# Changing a nanobody against RsfS

The target is the bacterial ribosomal silencing factor RsfS: MDTEQLLKTITSVIEDLKGLEVLSINVENKNAFADYMVLCHGTSSAHVKGISDKIGLTLKKEHLLPLGVEGYNEGQWVLMDYDAVIVHIFTESIRDAYQLEDLYKTTVNRDEPCEKSE

The starting nanobody, numbered sequentially along its chain: QVQLVESGGGPVEAGGSLRLSCAASGRTSKIGVDAWFRQAPGKEREFLSVLLWALDSTSIADSVKGRFTMSRDPAKITVYLQMNGLKPEDTAVYYCAALERPRGYSPRSLENYDDWGQGTQVTVSS

A model of the two together, with the target as the first chain:
């Protein structure tokens, strides 16, 4: 499964499960561990875990297991490492507490100088 | 357990600049959180800024916004606090703090963080 298909599959699962504020960020040139980050939030810990579960099950049917999963037990911020793509699923409370809304305004995958608008 | 060592403190004249460094070791999580706090003589420890490693996302306290900036160097496993336009009221011991995984506490709360550095003194003369 190539990176583009992986992104599409992950994003589709998130949307089907009503994950909120889905954002894909190209991080290839930003000193990141992956080529892309996919971000979304859920309305509760249970919703966050449900999105994570469905991503894991869907990709397992394609014979793709994550290199690692962090934060699942707490369900506040789940990271799923699919090598080329890292998935971040957090609760609305974590998004608010860490002011992650600013990521949607100034994403790390933008190639232009700071303060430029698109 | 994350081990943290601050450096870069010292005396500075008002209006001057300093860059504090916090070197971390023993980190095991990709969703780690680092923060800067300070404690002026006779005062409570005060939140300054927080950084989320996986997202390279920062936020900063209103009291120092526009003067202080937090950043990282992932190659060195180091976070920085750039302090510009320093004032005598910025005189304090500056601490870095770490949390390996986010939990239900506010990033501004002292109880959120499991690991703390020993602190570095910043003294701003008028």
């Amino acid at each position: 499964m190539d990176t583009e298909q992986l992104l599409k599959t992950i994003t589709s699962v998130i949307e089907d499960l009503k994950g909120l504020e889905v954002l894909s960020i190209n991080v290839e040139n930003k000193n990141a561990f992956a080529d892309y980050m996919v971000l979304c939030h859920g309305t509760s810990s249970a919703h966050v875990k449900g999105i994570s579960d469905k991503i894991g099950l869907t990709l397992k049917k394609e014979h793709l297991l994550p290199l690692g999963v962090e934060g699942y037990n707490e369900g506040q911020w789940v990271l799923m490492d699919y090598d080329a793509v890292i998935v971040h699923i957090f609760t609305e409370s974590i998004r608010d507490a860490y002011q992650l809304e600013d990521l949607y305004k100034t994403t790390v995958n933008r190639d232009e100088p700071c303060e430029k608008s698109e | 357990q994350v081990q943290l060592v601050e450096s870069g403190g010292g005396p500075v004249e008002a209006g001057g600049s300093l860059r504090l460094s916090c070197a971390a070791s023993g980190r095991t999580s990709k969703i780690g959180v680092d923060a800067w706090f300070r404690q002026a003589p006779g005062k409570e420890r005060e939140f300054l800024s927080v950084l989320l490693w996986a997202l390279d996302s920062t936020s900063i306290a209103d009291s120092v916004k526009g003067r202080f900036t937090m950043s990282r160097d992932p190659a060195k496993i180091t976070v920085y606090l750039q302090m510009n336009g320093l004032k005598p009221e910025d005189t304090a011991v500056y601490y870095c703090a770490a949390l390996e995984r986010p939990r239900g506490y506010s990033p501004r709360s002292l109880e959120n963080y499991d690991d703390w550095g020993q602190g570095t003194q910043v003294t701003v003369s008028s």

However plausible they seem, all structures and binding effects here are computed predictions, not measurements.

## Round 1: tyrosine 105 to isoleucine

True or false: changing tyrosine 105 to isoleucine in CDR3 would cost the binder some predicted binding.

False; predicted binding is retained. Tyr105 has no steady target contact, and isoleucine only grazes the target's Ala97 and Tyr98, so neither seems to contribute much. The starting sequence remains the working design.

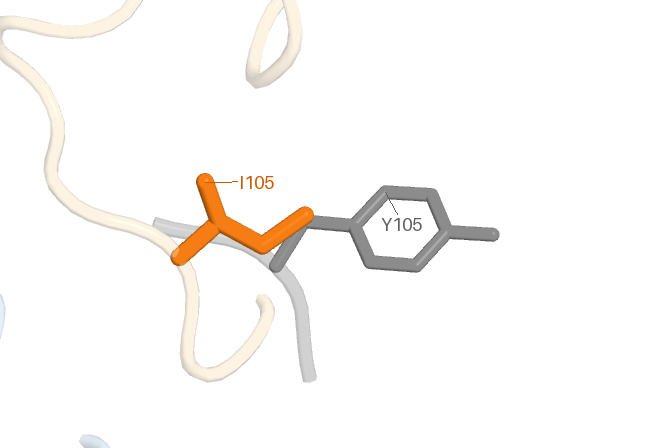
Tyrosine 105 to isoleucine, with the old side chain gray and the new one orange; target residues, blue in these close-ups, are too distant to appear. Here and below, any dashes link polar atoms that lie close in one sampled model; some don't hold up in repeat predictions, and the text doesn't count them.

## Round 2: glycine 104 to proline

Should I expect glycine 104 to proline, in CDR3, to boost binding?

Yes, a boost is predicted. Glycine makes no lasting contact, whereas proline rests against the target's Gln76 and Ser93. The binder's Arg101 also gains a salt bridge to target Glu74, while its Pro107 leaves target Ala97. Proline probably helps by adding contact surface and stiffening the loop. The change joins the working design.

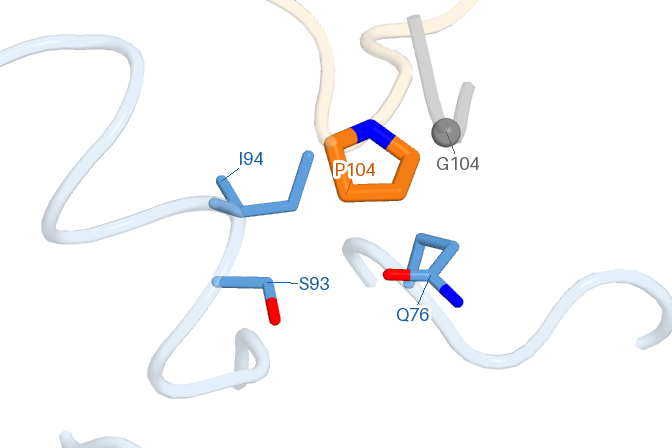
Glycine 104 to proline, beside target Gln76, Ser93 and Ile94.

## Round 3: isoleucine 31 to valine

Does isoleucine 31 to valine, in CDR1, make this nanobody a better binder?

No, a worse one by prediction. Both side chains lie against the target's Trp77 and Leu79, but valine is a carbon smaller and may fill this hydrophobic patch less well. The binder's Arg101 also moves its salt bridge from target Glu74 to Glu70. Ile31 stays.

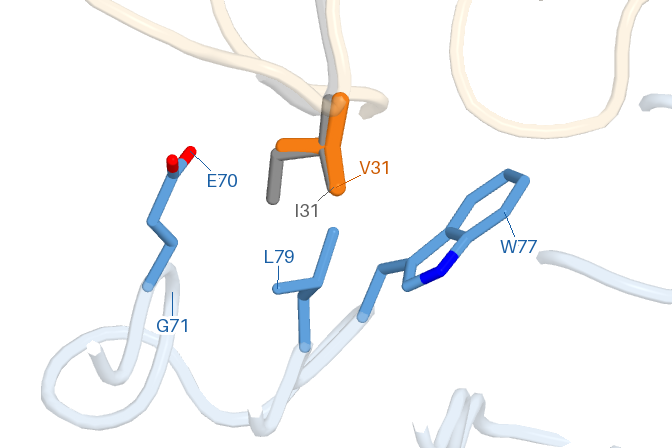
Isoleucine 31 to valine, with target Glu70, Gly71, Trp77 and Leu79.

## Round 4: asparagine 112 to tyrosine

Would a variant with asparagine 112 changed to tyrosine outcompete the working design for the target?

No, it is predicted to lose. In CDR3, Asn112 lightly touches the target's Tyr98, while the larger tyrosine finds no steady partner. The binder's Leu55 also loses contact with target Leu39. A small polar residue may fit better here, so Asn112 is kept.

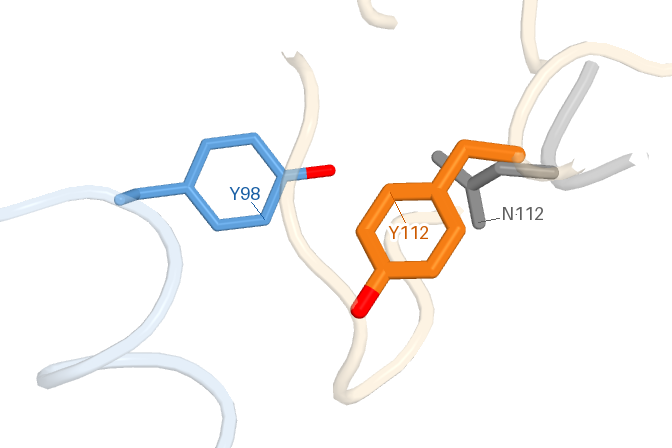
Asparagine 112 to tyrosine, near target Tyr98.

## Round 5: serine 29 to phenylalanine, proline 104 to alanine

Suppose serine 29 became phenylalanine and proline 104 became alanine. Would the nanobody be a poorer binder?

Yes, a poorer one is predicted. In CDR1, Ser29 hydrogen-bonds to the target's Glu70, which phenylalanine can only lean against. In CDR3, alanine merely brushes target Gln76, Ser93 and Ile94, giving up proline's closer fit. Either loss could explain the decline, and neither change is kept.

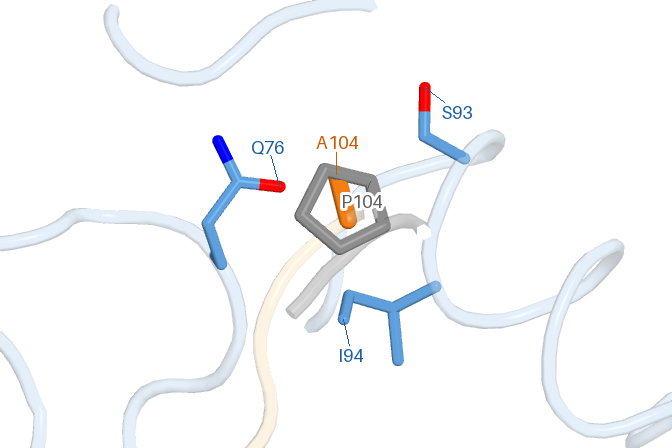
Proline 104 to alanine, with target Gln76, Ser93 and Ile94.

## Round 6: isoleucine 31 to leucine, leucine 55 to valine

Does pairing isoleucine 31 to leucine with leucine 55 to valine compromise binding relative to the working design?

No, the variant matches it in the predictions. Leu31 still covers the target's Trp77 and Leu79. In CDR2, Val55 keeps leucine's contacts with target Leu39, Trp77 and His88, exchanging Met37 for Leu103. Preserving hydrophobic character seems sufficient, although the binder's Arg101 loses its salt bridge. The working design is unchanged.

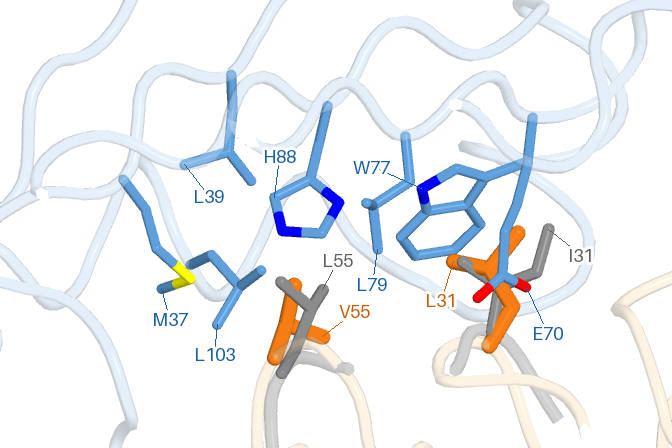
Leucine 55 to valine and isoleucine 31 to leucine, among target Met37, Leu39, Trp77, Leu79 and His88.

## Round 7: lysine 30 to histidine, isoleucine 31 to threonine

True or false: lysine 30 to histidine with isoleucine 31 to threonine would cost the binder some predicted binding.

True, binding is lost in the model. Histidine keeps the backbone hydrogen bond to the target's Glu70 and adds another bond to it, but lacks lysine's salt bridge to target Asp81. The smaller, more polar threonine holds target Leu79 but loses Trp77. Both losses may matter, and the pair is dropped.

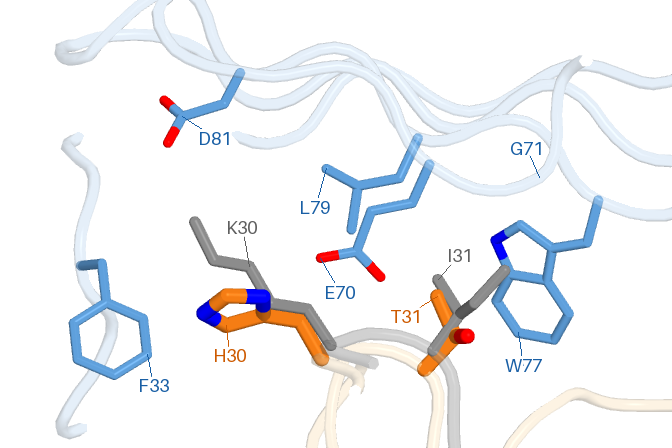
Lysine 30 to histidine and isoleucine 31 to threonine, near target Glu70, Trp77, Leu79 and Asp81.

## Round 8: glycine 32 to arginine, serine 57 to isoleucine

Should I expect glycine 32 to arginine plus serine 57 to isoleucine to boost binding?

Yes, the predictions show a boost. Position 32 in CDR1 has no steady target contact before or after. In CDR2, Ser57 has none in the working design, but isoleucine reaches the target's Leu103, a natural hydrophobic partner. The binder's Arg103 also gains a backbone hydrogen bond to target Tyr98. Ile57 offers the more visible explanation, but neither change is tested alone. Both are carried forward.

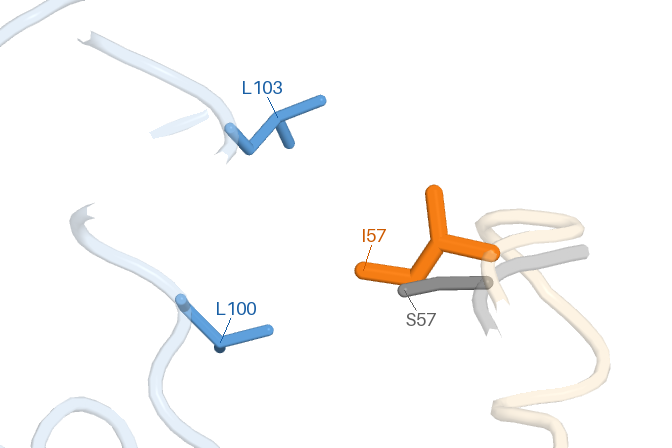
Serine 57 to isoleucine, beside target Leu100 and Leu103.

## Round 9: alanine 54 to arginine, asparagine 112 to phenylalanine

Does alanine 54 to arginine, together with asparagine 112 to phenylalanine, make this a better binder?

No, a far worse one is predicted, and the complex cannot be modelled reliably. In CDR2, Ala54 sits just against the target's Met37, Leu79 and His88, where a long, charged arginine may not fit. Phe112 removes asparagine's light touch on target Tyr98 or alters it, and an aromatic there already fared poorly in round 4. Neither change is kept.

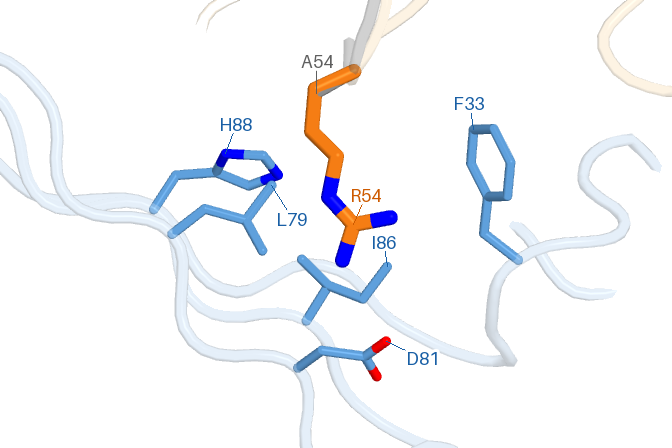
Alanine 54 to arginine, laid onto the earlier design's pose near target Phe33, Leu79, Asp81, Ile86 and His88.

## Round 10: leucine 55 to threonine

Would the leucine 55 to threonine variant outcompete the working design?

Plausibly not; their predicted binding is evenly matched. Threonine keeps the target's Met37 and His88, loses Leu39 and Trp77, and makes a backbone hydrogen bond to target Asn31. Nearby, the binder's Leu52 and Trp53 pick up target Phe90 and Phe33, respectively, while CDR3 loses some hold on target Tyr98. The gains and losses appear to cancel. Leu55 stays.

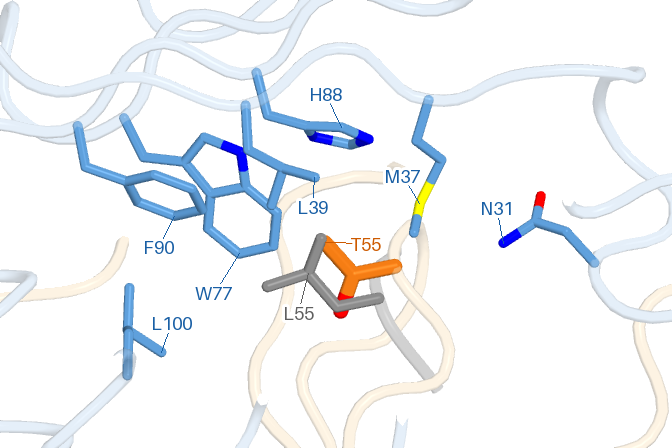
Leucine 55 to threonine, among target Asn31, Met37, Leu39, Trp77 and His88.

## Round 11: arginine 101 to proline, tyrosine 105 to isoleucine

Suppose arginine 101 became proline and tyrosine 105 became isoleucine. Would this be a poorer binder?

No, a better one is predicted. Pro101 still rests on the target's Glu74 but gives up arginine's salt bridge, while position 105 skims target Ala97 and Tyr98 either way. The contacts do not explain the gain; a more rigid CDR3 might. Ile105 alone made no difference in round 1, which points toward proline, though that was an earlier design. Both changes enter the working design.

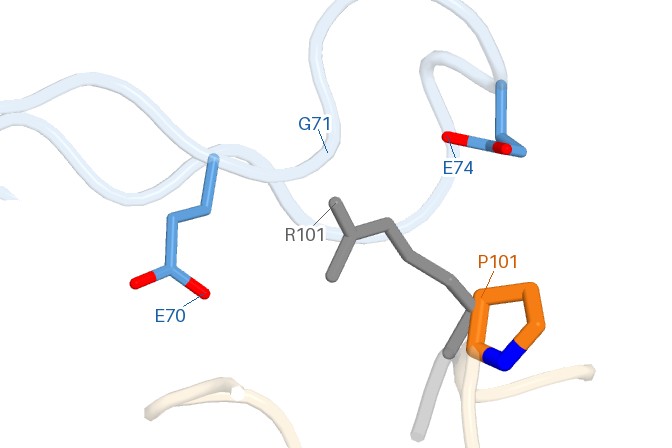
Arginine 101 to proline, near target Glu70, Gly71 and Glu74.

## Round 12: isoleucine 31 to valine, glutamate 111 to aspartate

Does isoleucine 31 to valine with glutamate 111 to aspartate compromise binding relative to the working design?

Yes, predicted binding suffers. Valine keeps isoleucine's contacts with the target's Glu70, Trp77 and Leu79 and even adds a backbone hydrogen bond to Glu70. Neither acidic residue at CDR3 position 111 steadily touches the target, and the binder's Pro102 leaves target Tyr98. Round 3 makes valine the likelier cause. The pair is set aside.

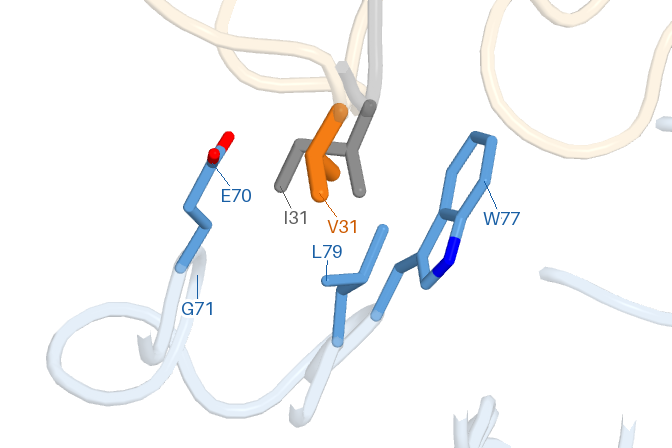
Isoleucine 31 to valine, beside target Glu70, Gly71, Trp77 and Leu79.

## Round 13: leucine 52 to asparagine, aspartate 56 to glutamate

True or false: leucine 52 to asparagine plus aspartate 56 to glutamate, both in CDR2, would cost predicted binding.

True, and the predicted loss is large. Leu52 lies against the target's Tyr98, whereas asparagine touches Trp77 instead, placing a polar amide on an aromatic surface. Asp56 contacts target Asn31, but the longer glutamate finds no stable partner. The two effects cannot be separated, and both changes are discarded.

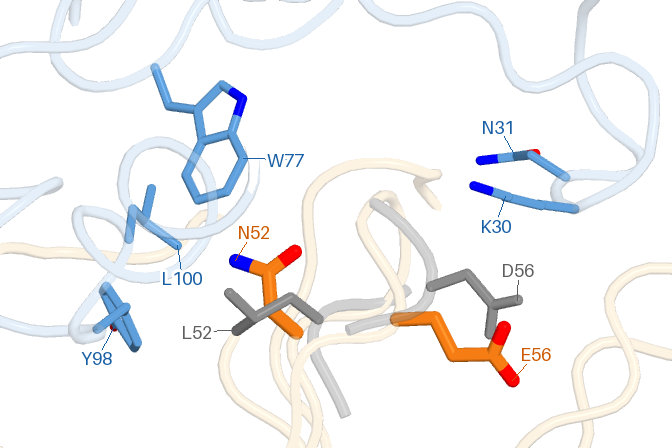
Leucine 52 to asparagine and aspartate 56 to glutamate, with target Lys30, Asn31, Trp77, Tyr98 and Leu100.

## Round 14: isoleucine 31 to phenylalanine, proline 107 to alanine

Should I expect isoleucine 31 to phenylalanine with proline 107 to alanine to boost binding?

No, expect a steep decline in modelled binding. Phenylalanine keeps isoleucine's partners and adds the target's Gly71, but the binder's Ser29 and Lys30 lose their hydrogen bonds to target Glu70. The bulky ring may displace CDR1. Ala107 still meets target Tyr98, as proline does, but could loosen CDR3. Neither change is adopted.

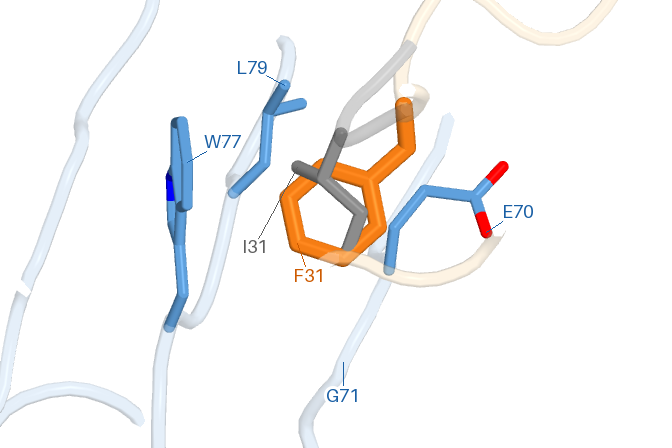
Isoleucine 31 to phenylalanine, against target Glu70, Gly71, Trp77 and Leu79.

## Round 15: serine 29 to asparagine, leucine 55 to arginine

Does combining serine 29 to asparagine with leucine 55 to arginine make this a better binder?

No, it is predicted to be much worse, with no dependable binding arrangement. Leu55 nestles among the target's Met37, Trp77, His88 and Phe90. That position tolerates valine and threonine, but arginine would bring length and charge into a largely nonpolar site. Asn29 might also disturb serine's hydrogen bond to target Glu70. The working design stands.

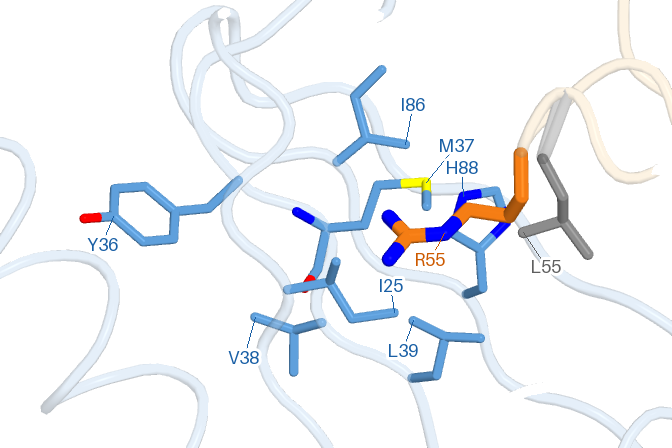
Leucine 55 to arginine, laid onto the earlier design's pose near target Met37, Leu39, Ile86 and His88.

## Round 16: leucine 52 to tryptophan, isoleucine 57 to threonine

Would a variant carrying leucine 52 to tryptophan and isoleucine 57 to threonine outcompete the working design?

No, it is predicted to lose badly, and its position on the target is uncertain. Tryptophan may be too large for the space where Leu52 meets the target's Tyr98. Threonine offers less hydrophobic surface than Ile57 presents to target Leu103. Either could be responsible, and neither is retained.

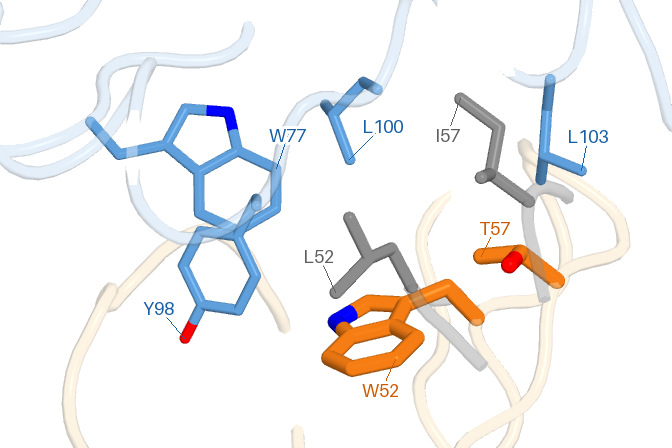
Leucine 52 to tryptophan and isoleucine 57 to threonine, with target Trp77, Tyr98, Leu100 and Leu103.

## Round 17: isoleucine 31 to valine

Suppose isoleucine 31 to valine were the only change to the current working design. Would it become a poorer binder?

Yes, a poorer one is again predicted. Valine touches the same target residues, Glu70, Trp77 and Leu79, but the binder's Lys30 loses its salt bridge to target Asp81. New framework contacts with target Asn31 apparently fail to compensate. As in round 3, the smaller side chain probably fits less snugly, and Ile31 remains.

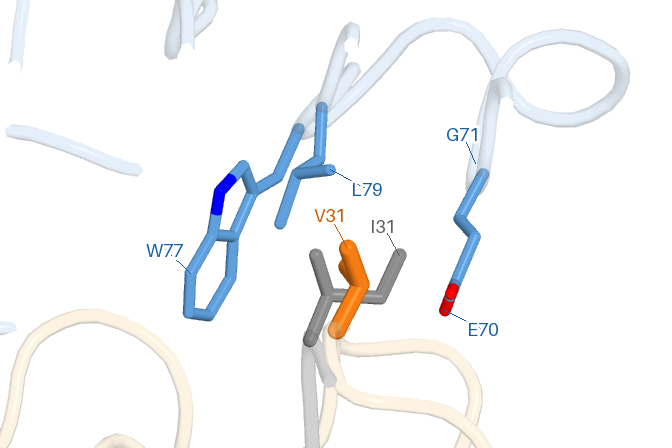
Isoleucine 31 to valine, next to target Glu70, Gly71, Trp77 and Leu79.

## What RsfS wants from a binder

The best design overall comes from round 11: QVQLVESGGGPVEAGGSLRLSCAASGRTSKIRVDAWFRQAPGKEREFLSVLLWALDITSIADSVKGRFTMSRDPAKITVYLQMNGLKPEDTAVYYCAALEPPRPISPRSLENYDDWGQGTQVTVSS

It carries Arg32, Ile57, Pro101, Pro104 and Ile105. Its interface is modelled with confidence, and its predicted binding is far better than that of the starting nanobody.

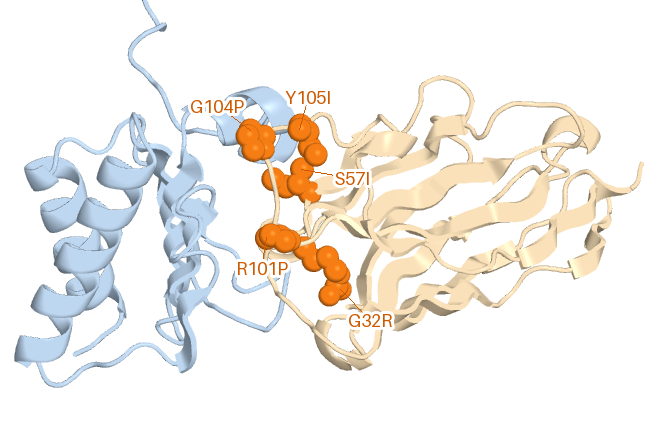
The final complex, with the target pale blue, the binder pale orange and side chains that differ from the start as orange spheres.

In CDR1, the predictions favor Ser29 and Lys30 for polar bonds to the target's Glu70 and Asp81. Binder position 31 prefers isoleucine, or perhaps leucine, over target Trp77 and Leu79; every variant with valine, threonine or phenylalanine there is predicted to bind less well.

In CDR2, they favor medium-sized hydrophobic side chains: Leu52 on target Tyr98, Ile57 on target Leu103, and Leu55 among target Met37, Trp77, His88 and Phe90, where valine or threonine can also serve. In CDR3, they favor prolines: Pro101 at target Glu74, Pro102 and Pro107 at target Tyr98, and Pro104 against target Gln76, Ser93 and Ile94.

The predictions argue against arginine at binder positions 54 and 55, asparagine or tryptophan at 52, and aromatics at 112, although most of these appear only in paired changes. Overall, they favor a snug hydrophobic fit around the target's Trp77 and Tyr98, with the CDR1 polar bonds intact.